# Mutating a minibinder against a serine acetyltransferase

The target was serine acetyltransferase from Lactobacillales.

Target sequence: MKYVKEVLNNPGLLPKIVVLIYRCGYLIYFKLKIPVIRQLCYIIYRLIDFVIVRLLLNCDLPAATPIGLGLTIYHPYGIIINSSAKIGTGLTIRAQSLIGNKGPAGSPCPVIGDNVDFGIGAKVIGDVRIGDKTKIGVNAVVTKSAPNDSILVGIPAHNIATK

Starting binder sequence: SSRMRAALLQFRDFLRDLEDDFERLIEQLEELIRRLARELRRRRRGGHKGHDKEVEEIEETAKIAKKLLKIVKKAKKKVEKLLKKVEKALKAQ

Co-folded model of the target and the binder:
């Protein structure tokens, strides 16, 4: 099964557990169609997510965030992804990374392409579109859209990709 | 302390979400029970009892749903009480 492969491809026990919990929540939220059973399963998921993902690891990975297959997490600590973000396949994300809005609740959130790679502490905020295969440097703060194959560094981030 | 306050805020937010999840389940169970009651009335108006197995299945499902509804309502009340304690603790800071 594709989701089992995704979990097993993560590097180490904690990343595997976090991706498993997120993907279970995702499947309950998006795929389970029987209302009472869905809601019962979702309550169980929320309890597990709260203890392991939120309390122990200080991560916020909502089930309702649509993340494409191939999620890889290195060092699952302090990762925050807003539920309004949309993320393609093959995301690599690391500790202290943020994908979120810029303003009040309900503000637009990033649209992240396929195979984007977040360095430790990389942050993408606001109404921005990040192109496929972009690499975001350690502690970079991205506040502007970037095309495919970008290399984004600094605060505020700028593209240093060469032709 | 600020660490204690941060933990209480996370727990408060979790309890609010959990309370909403239980309320949603209560609403879905109540709707299921209403649907089963309507279907039972429809089948009994049909006269002859050629469908006794189906009536029994509907009645059993409704009985289970009603028992579950009682359990879930009690669980939600416990969550509400705990949420009040957490909110009181936050105000005391």
């Amino acid at each position: 099964m594709k989701y089992v492969k995704e979990v097993l491809n993560n590097p180490g026990l904690l990343p595997k557990i976090v991706v498993l919990i997120y993907r279970c929540g995702y499947l309950i939220y998006f795929k389970l169609k029987i209302p009472v059973i869905r809601q019962l399963c979702y309550i169980i998921y929320r309890l597990i997510d709260f203890v392991i993902v939120r309390l122990l690891l200080n991560c916020d990975l909502p089930a309702a965030t649509p993340i494409g297959l191939g999620l890889t997490i290195y060092h699952p600590y302090g990762i925050i992804i807003n539920s309004s973000a949309k993320i393609g396949t093959g995301l690599t994300i690391r500790a202290q990374s943020l994908i979120g809005n810029k303003g009040p609740a309900g503000s637009p959130c990033p649209v992240i392409g396929d195979n984007v790679d977040f360095g430790i502490g990389a942050k993408v905020i606001g109404d921005v579109r990040i192109g496929d295969k972009t690499k975001i440097g350690v502690n970079a703060v991205v506040t502007k859209s970037a095309p495919n194959d970008s290399i984004l560094v600094g605060i505020p981030a700028h593209n240093i990709a060469t032709k | 302390s600020s660490r204690m306050r941060a933990a209480l805020l996370q727990f408060r937010d979790f309890l609010r979400d959990l309370e909403d999840d239980f309320e949603r389940l209560i609403e879905q169970l109540e709707e299921l029970i209403r649907r089963l009651a309507r279907e039972l009335r429809r089948r009994r108006r049909g006269g002859h009892k050629g469908h006794d197995k189906e009536v029994e299945e509907i009645e059993e499902t409704a009985k289970i749903a009603k028992k579950l509804l009682k359990i879930v309502k009690k669980a939600k009340k416990k969550v509400e009480k705990l949420l009040k304690k957490v909110e009181k603790a936050l105000k005391a800071q």

All structures and binding effects here are computed estimates that only experiments could confirm.

## Trial 1: D21W and R24N

Scoring the binder mutations D21W and R24N suggested much poorer binding to the target. In the binder's first helix, D21 had formed a salt bridge with target R46 and a backbone hydrogen bond with Q39, while resting against I43 and R46. Binder R24 had also leaned on Q39. The variant could not be placed reliably, possibly because bulky, neutral tryptophan cannot replace the charge pairing.

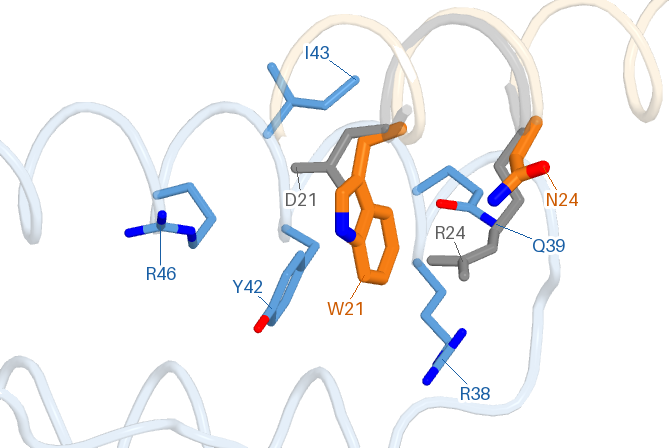
D21W and R24N near target Q39, I43 and R46, with old side chains gray, new ones orange and target residues blue. Each close-up shows one of several predicted models, with close polar atoms joined by dashes; only those that persist from model to model count as bonds in the text.

## Trial 2: D17E and F22Y

As a result of D17E and F22Y, predicted affinity was neither gained nor lost. The longer E17 kept the salt bridge to target R46 and added one to R54, while Y22 lay against target I43 as phenylalanine had. Both mutations preserved their side chain's character, and neither was adopted.

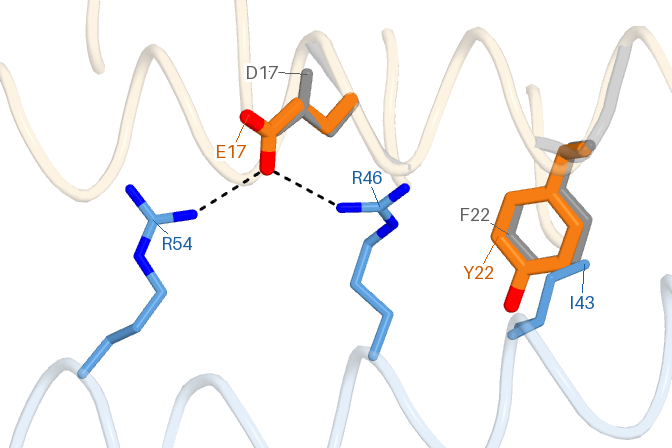
D17E and F22Y with target I43, R46 and R54.

## Trial 3: Q28V and L29V

The predicted outcome of Q28V and L29V was no real change in binding. V28 extended glutamine's contact with target P35 to V36 and Q39, and V29 still met target V36. However, binder D21 lost its hydrogen bond with Q39 and its packing against R46, which may have offset the gains. The parent sequence, the best design so far, was retained.

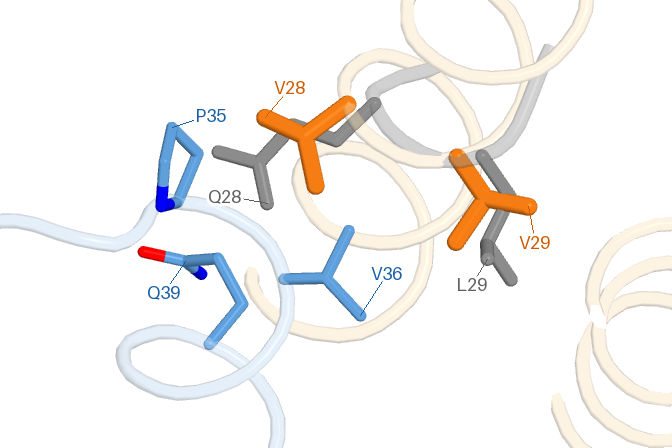
Q28V and L29V with target P35, V36 and Q39.

## Trial 4: Q10R and F22A

Scoring Q10R and F22A suggested far weaker binding. Where Q10 had only grazed the target, R10 gained a hydrogen bond to the backbone of R54 and a salt bridge with D60. But A22 scarcely reached target I43, and binder D21 stopped packing against R46. The new polar bonds apparently could not make up for the lost packing, so the pair was rejected.

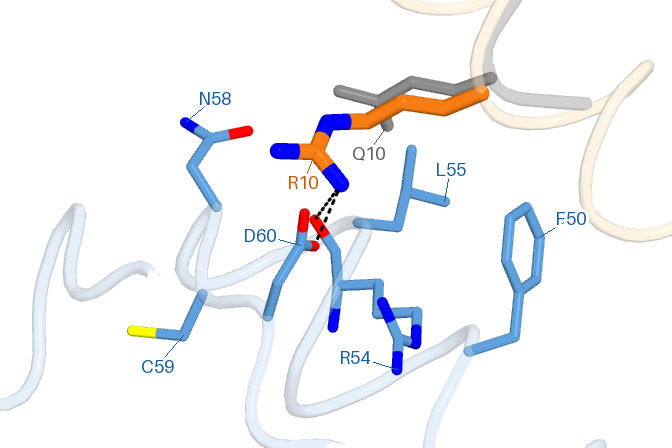
Q10R with target residues including R54, N58 and D60.

## Trial 5: E30R and K85A

As a result of E30R and K85A, predicted affinity rose. Neither position 30 in the binder's first helix nor position 85 in its second touched the target consistently, before or after. Binder D17 and D21 even stopped packing against target R46, though their salt bridges remained. The contacts did not explain the gain. Both mutations entered the parent sequence.

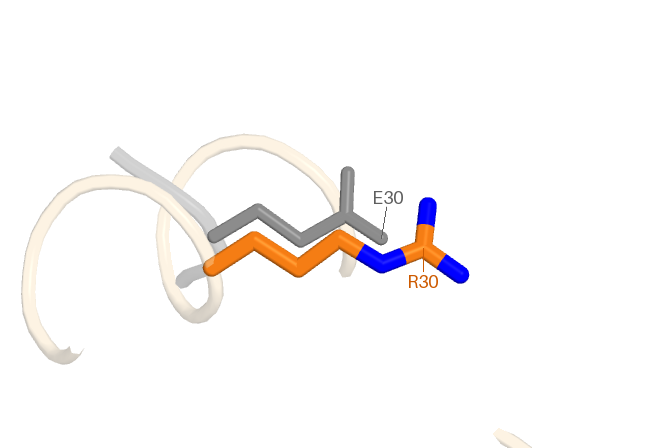
E30R, with no target residue close enough to be drawn.

## Trial 6: F14D, L18I, F22M and Q28L

The predicted outcome of F14D, L18I, F22M and Q28L was a large loss of binding. Binder F14 had nestled against target R46, L47 and F50, with L18 loosely touching nearby, F22 on I43 and Q28 on P35. No dependable complex emerged. Placing a charged aspartate against a largely hydrophobic patch was a plausible cause, though any of the four mutations could have contributed.

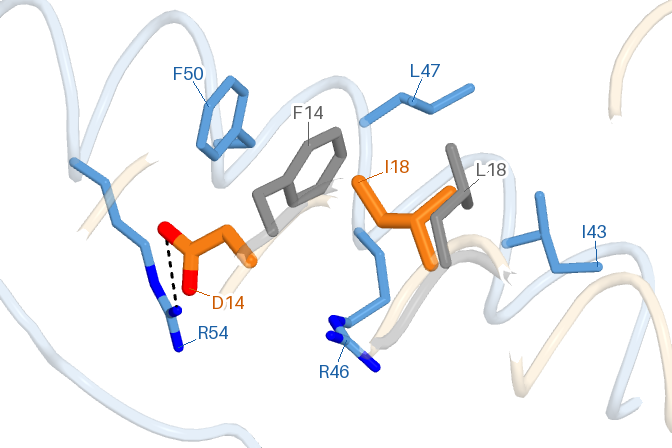
F14D and L18I with target I43, R46, L47, F50 and R54.

## Trial 7: Q10T, R24L, L25V and Q28Y

Scoring Q10T, R24L, L25V and Q28Y suggested much poorer binding. Binder L25 had spanned target V36, Q39, L40 and I43, flanked by R24 on Q39 and Q28 on P35, while Q10 made only glancing contact. The variant's position was too uncertain to assign contacts. Shorter, β-branched valine may have fitted the leucine's site poorly, and both valine and threonine are less suited to a helix.

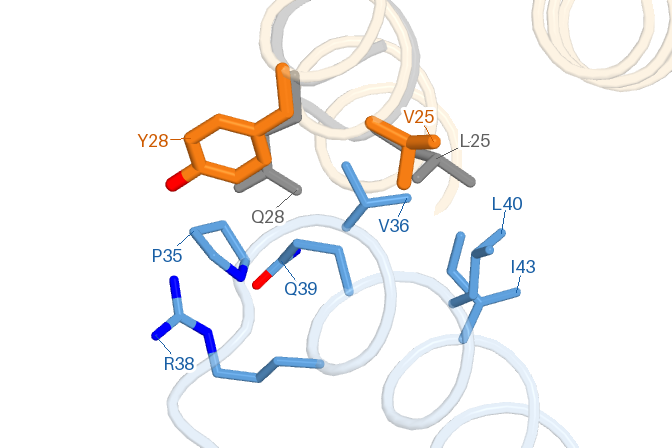
L25V and Q28Y with target residues including P35, V36, Q39, L40 and I43.

## Trial 8: F14M and D17W

As a result of F14M and D17W, predicted affinity fell sharply. The mutations removed the aromatic ring that had met target R46, L47 and F50, along with one of the two carboxylates paired with R46. Either loss might explain why no convincing binding mode was found.

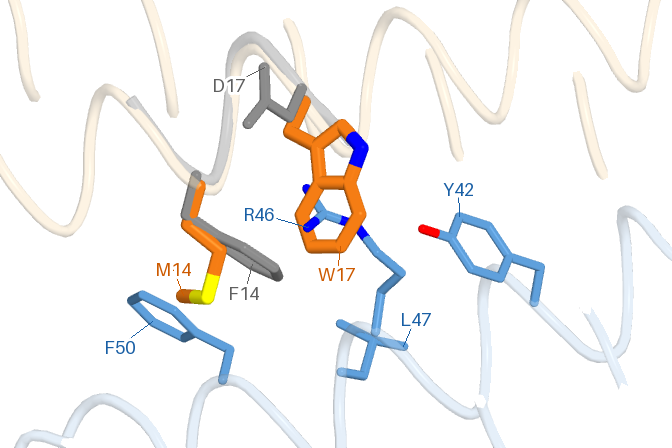
F14M and D17W, laid onto the earlier design's pose, with target Y42, R46, L47 and F50.

## Trial 9: Q10K, F11I, D21I and R24K

The predicted outcome of Q10K, F11I, D21I and R24K was a severe loss of binding. Binder Q10 had brushed the area around target F50, F11 had rested on F50 itself, and R24 on Q39. Isoleucine, like tryptophan in trial 1, could not reproduce the salt bridge from D21 to target R46. This may have mattered most, but without a trustworthy complex the cause remained uncertain.

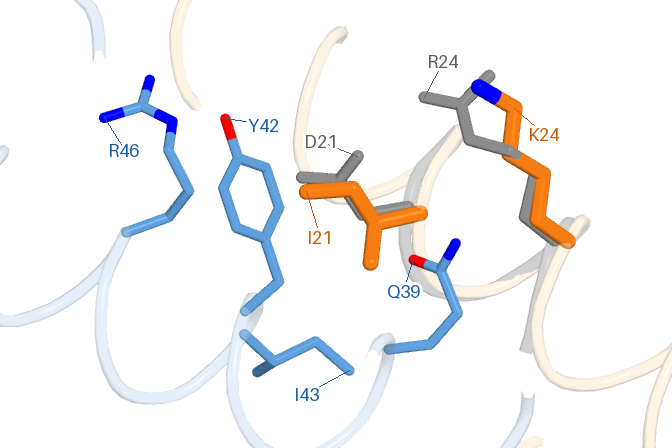
D21I and R24K with target Q39, Y42, I43 and R46.

## Trial 10: L25M and L29A

Scoring L25M and L29A suggested far weaker binding. Both leucines had covered target V36, with L25 also reaching Q39, L40 and I43. The variant found no well-defined placement. Flexible methionine and small alanine perhaps covered this hydrophobic surface less well.

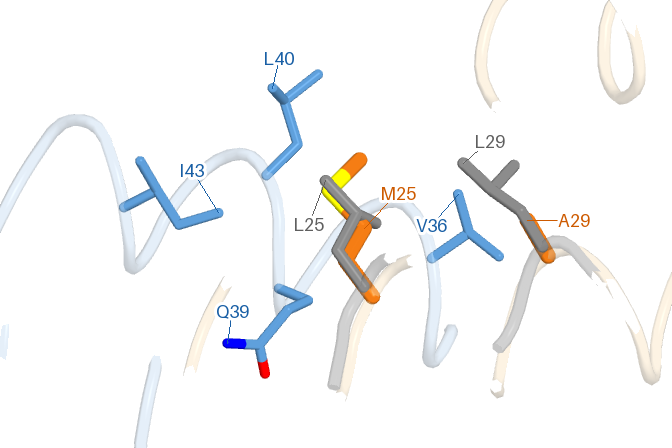
L25M and L29A with target V36, Q39, L40 and I43.

## Trial 11: F14M and L29F

As a result of F14M and L29F, much of the predicted affinity was lost, and the complex could not be modelled with confidence. Methionine had now appeared at position 14 in two unfavorable variants, hinting that target L47 and F50 preferred a flat ring. The bulkier F29 could also have crowded target V36. The parent sequence remained that of trial 5.

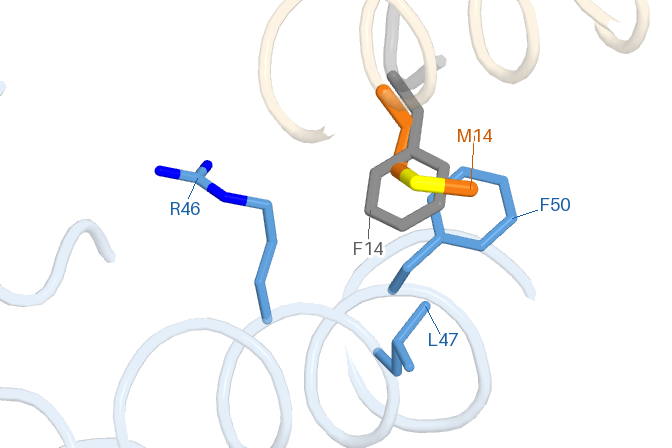
F14M with target R46, L47 and F50.

## Trial 12: Q10K, F11L, D17E and L29T

The predicted outcome of Q10K, F11L, D17E and L29T was a gain in binding. K10 replaced glutamine's faint contacts with a hydrogen bond to target N58, and L11 maintained the contact with F50. E17 packed against target R46 and formed salt bridges with both R46 and R54. T29 had little contact with target V36, but binder L32 now lay against it.

All four mutations joined the parent sequence, and none could be credited alone. Q10K had appeared in an unfavorable set and D17E in a neutral one, so their companions evidently mattered.

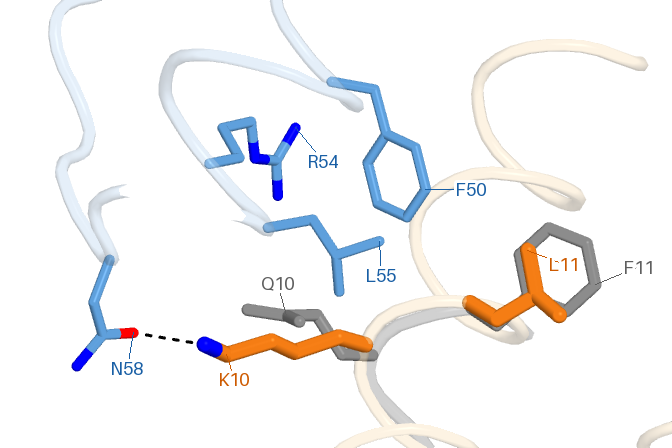
Q10K and F11L with target F50, R54, L55 and N58.

## Trial 13: L11W and D21Y

Scoring L11W and D21Y suggested much poorer binding, with no reliable placement on the target. Tryptophan may have been too large where L11 had met target F50. Tyrosine, like the earlier replacements for D21, added bulk and removed the negative charge facing target R46. The mutations were discarded.

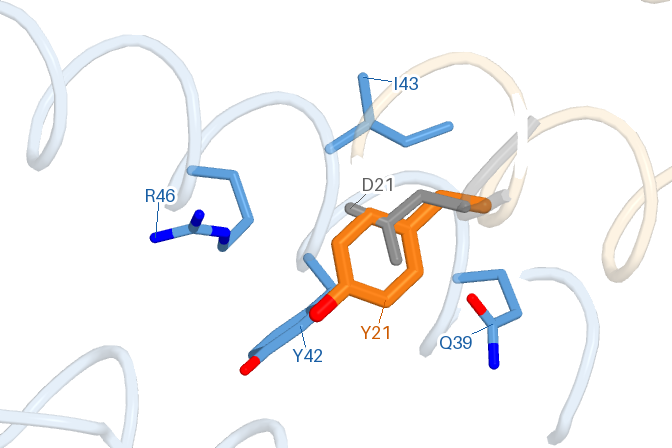
D21Y with target Q39, Y42, I43 and R46.

## Trial 14: F14R and L25Q

As a result of F14R and L25Q, predicted affinity dropped steeply, and the variant's position was unresolved. Both mutations put polar side chains where hydrophobic ones had made broad contact: F14 around target L47 and F50, and L25 around V36, L40 and I43. Arginine at position 14 might also have been repelled by target R46.

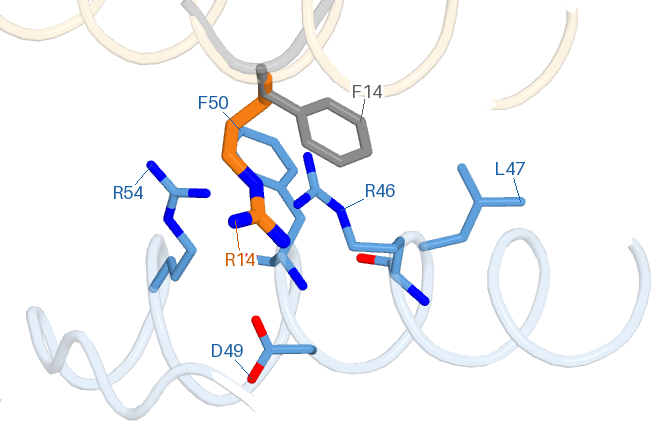
F14R, laid onto the earlier design's pose, with target R46, L47, D49, F50 and R54.

## Trial 15: A7L and R24I

The predicted outcome of A7L and R24I was stronger binding. L7 lightly touched target L55, where alanine had made no lasting contact, and I24 lay against target Q39 as arginine had. Extra hydrophobic contact, or one fewer positive charge near a basic surface, may have helped, although the contacts changed little. Both mutations were kept.

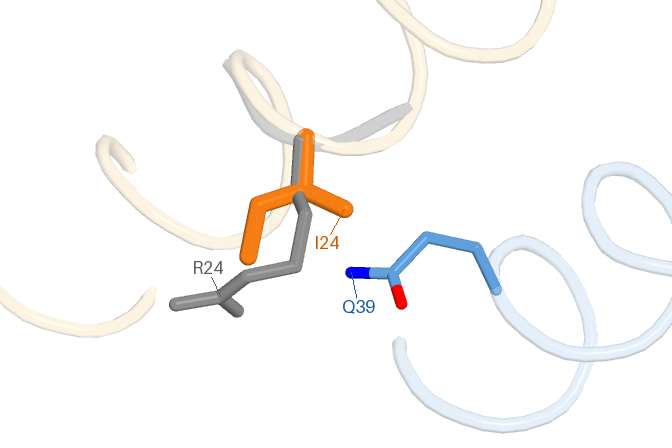
R24I with target Q39.

## What the predictions favor

The best design came from trial 15 and carried A7L, Q10K, F11L, D17E, R24I, L29T, E30R and K85A. It was predicted to bind far better than the starting binder, with a confidently modelled interface.

Final binder sequence: SSRMRALLLKLRDFLRELEDDFEILIEQTRELIRRLARELRRRRRGGHKGHDKEVEEIEETAKIAKKLLKIVKKAKKKVEKLLKAVEKALKAQ

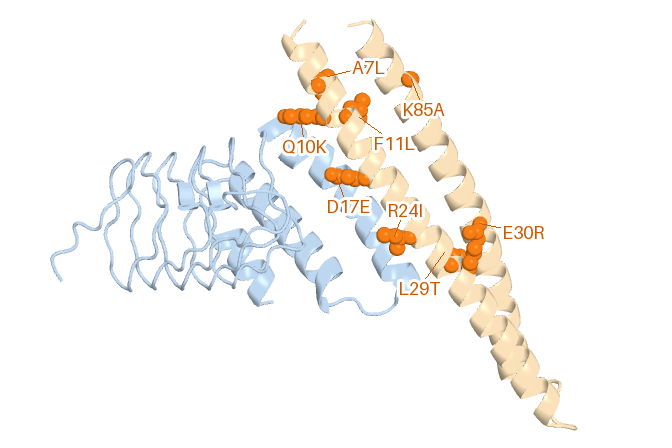
The whole final complex, with the target pale blue, the binder pale orange and side chains that differ from the start as orange spheres.

The predictions favored one binder helix laying hydrophobic side chains along the target's helical surface: phenylalanine at position 14 against L47 and F50, an aromatic ring at 22 against I43, and leucine at 25 against V36, L40 and I43. They also favored acidic residues facing target R46, with aspartate at 21 and either glutamate or aspartate at 17.

The edges allowed more variety. The best design placed binder K10 by target N58, L11 on F50, I24 on Q39, Q28 on P35 and L32 on V36, while position 29 accommodated leucine, valine or threonine.

The changes to avoid were replacing binder F14, D21 or L25, shrinking F22 to alanine, and removing the charge at 17. Every variant containing one of these was predicted to bind far worse, although each carried other mutations too, so their individual importance remains an inference.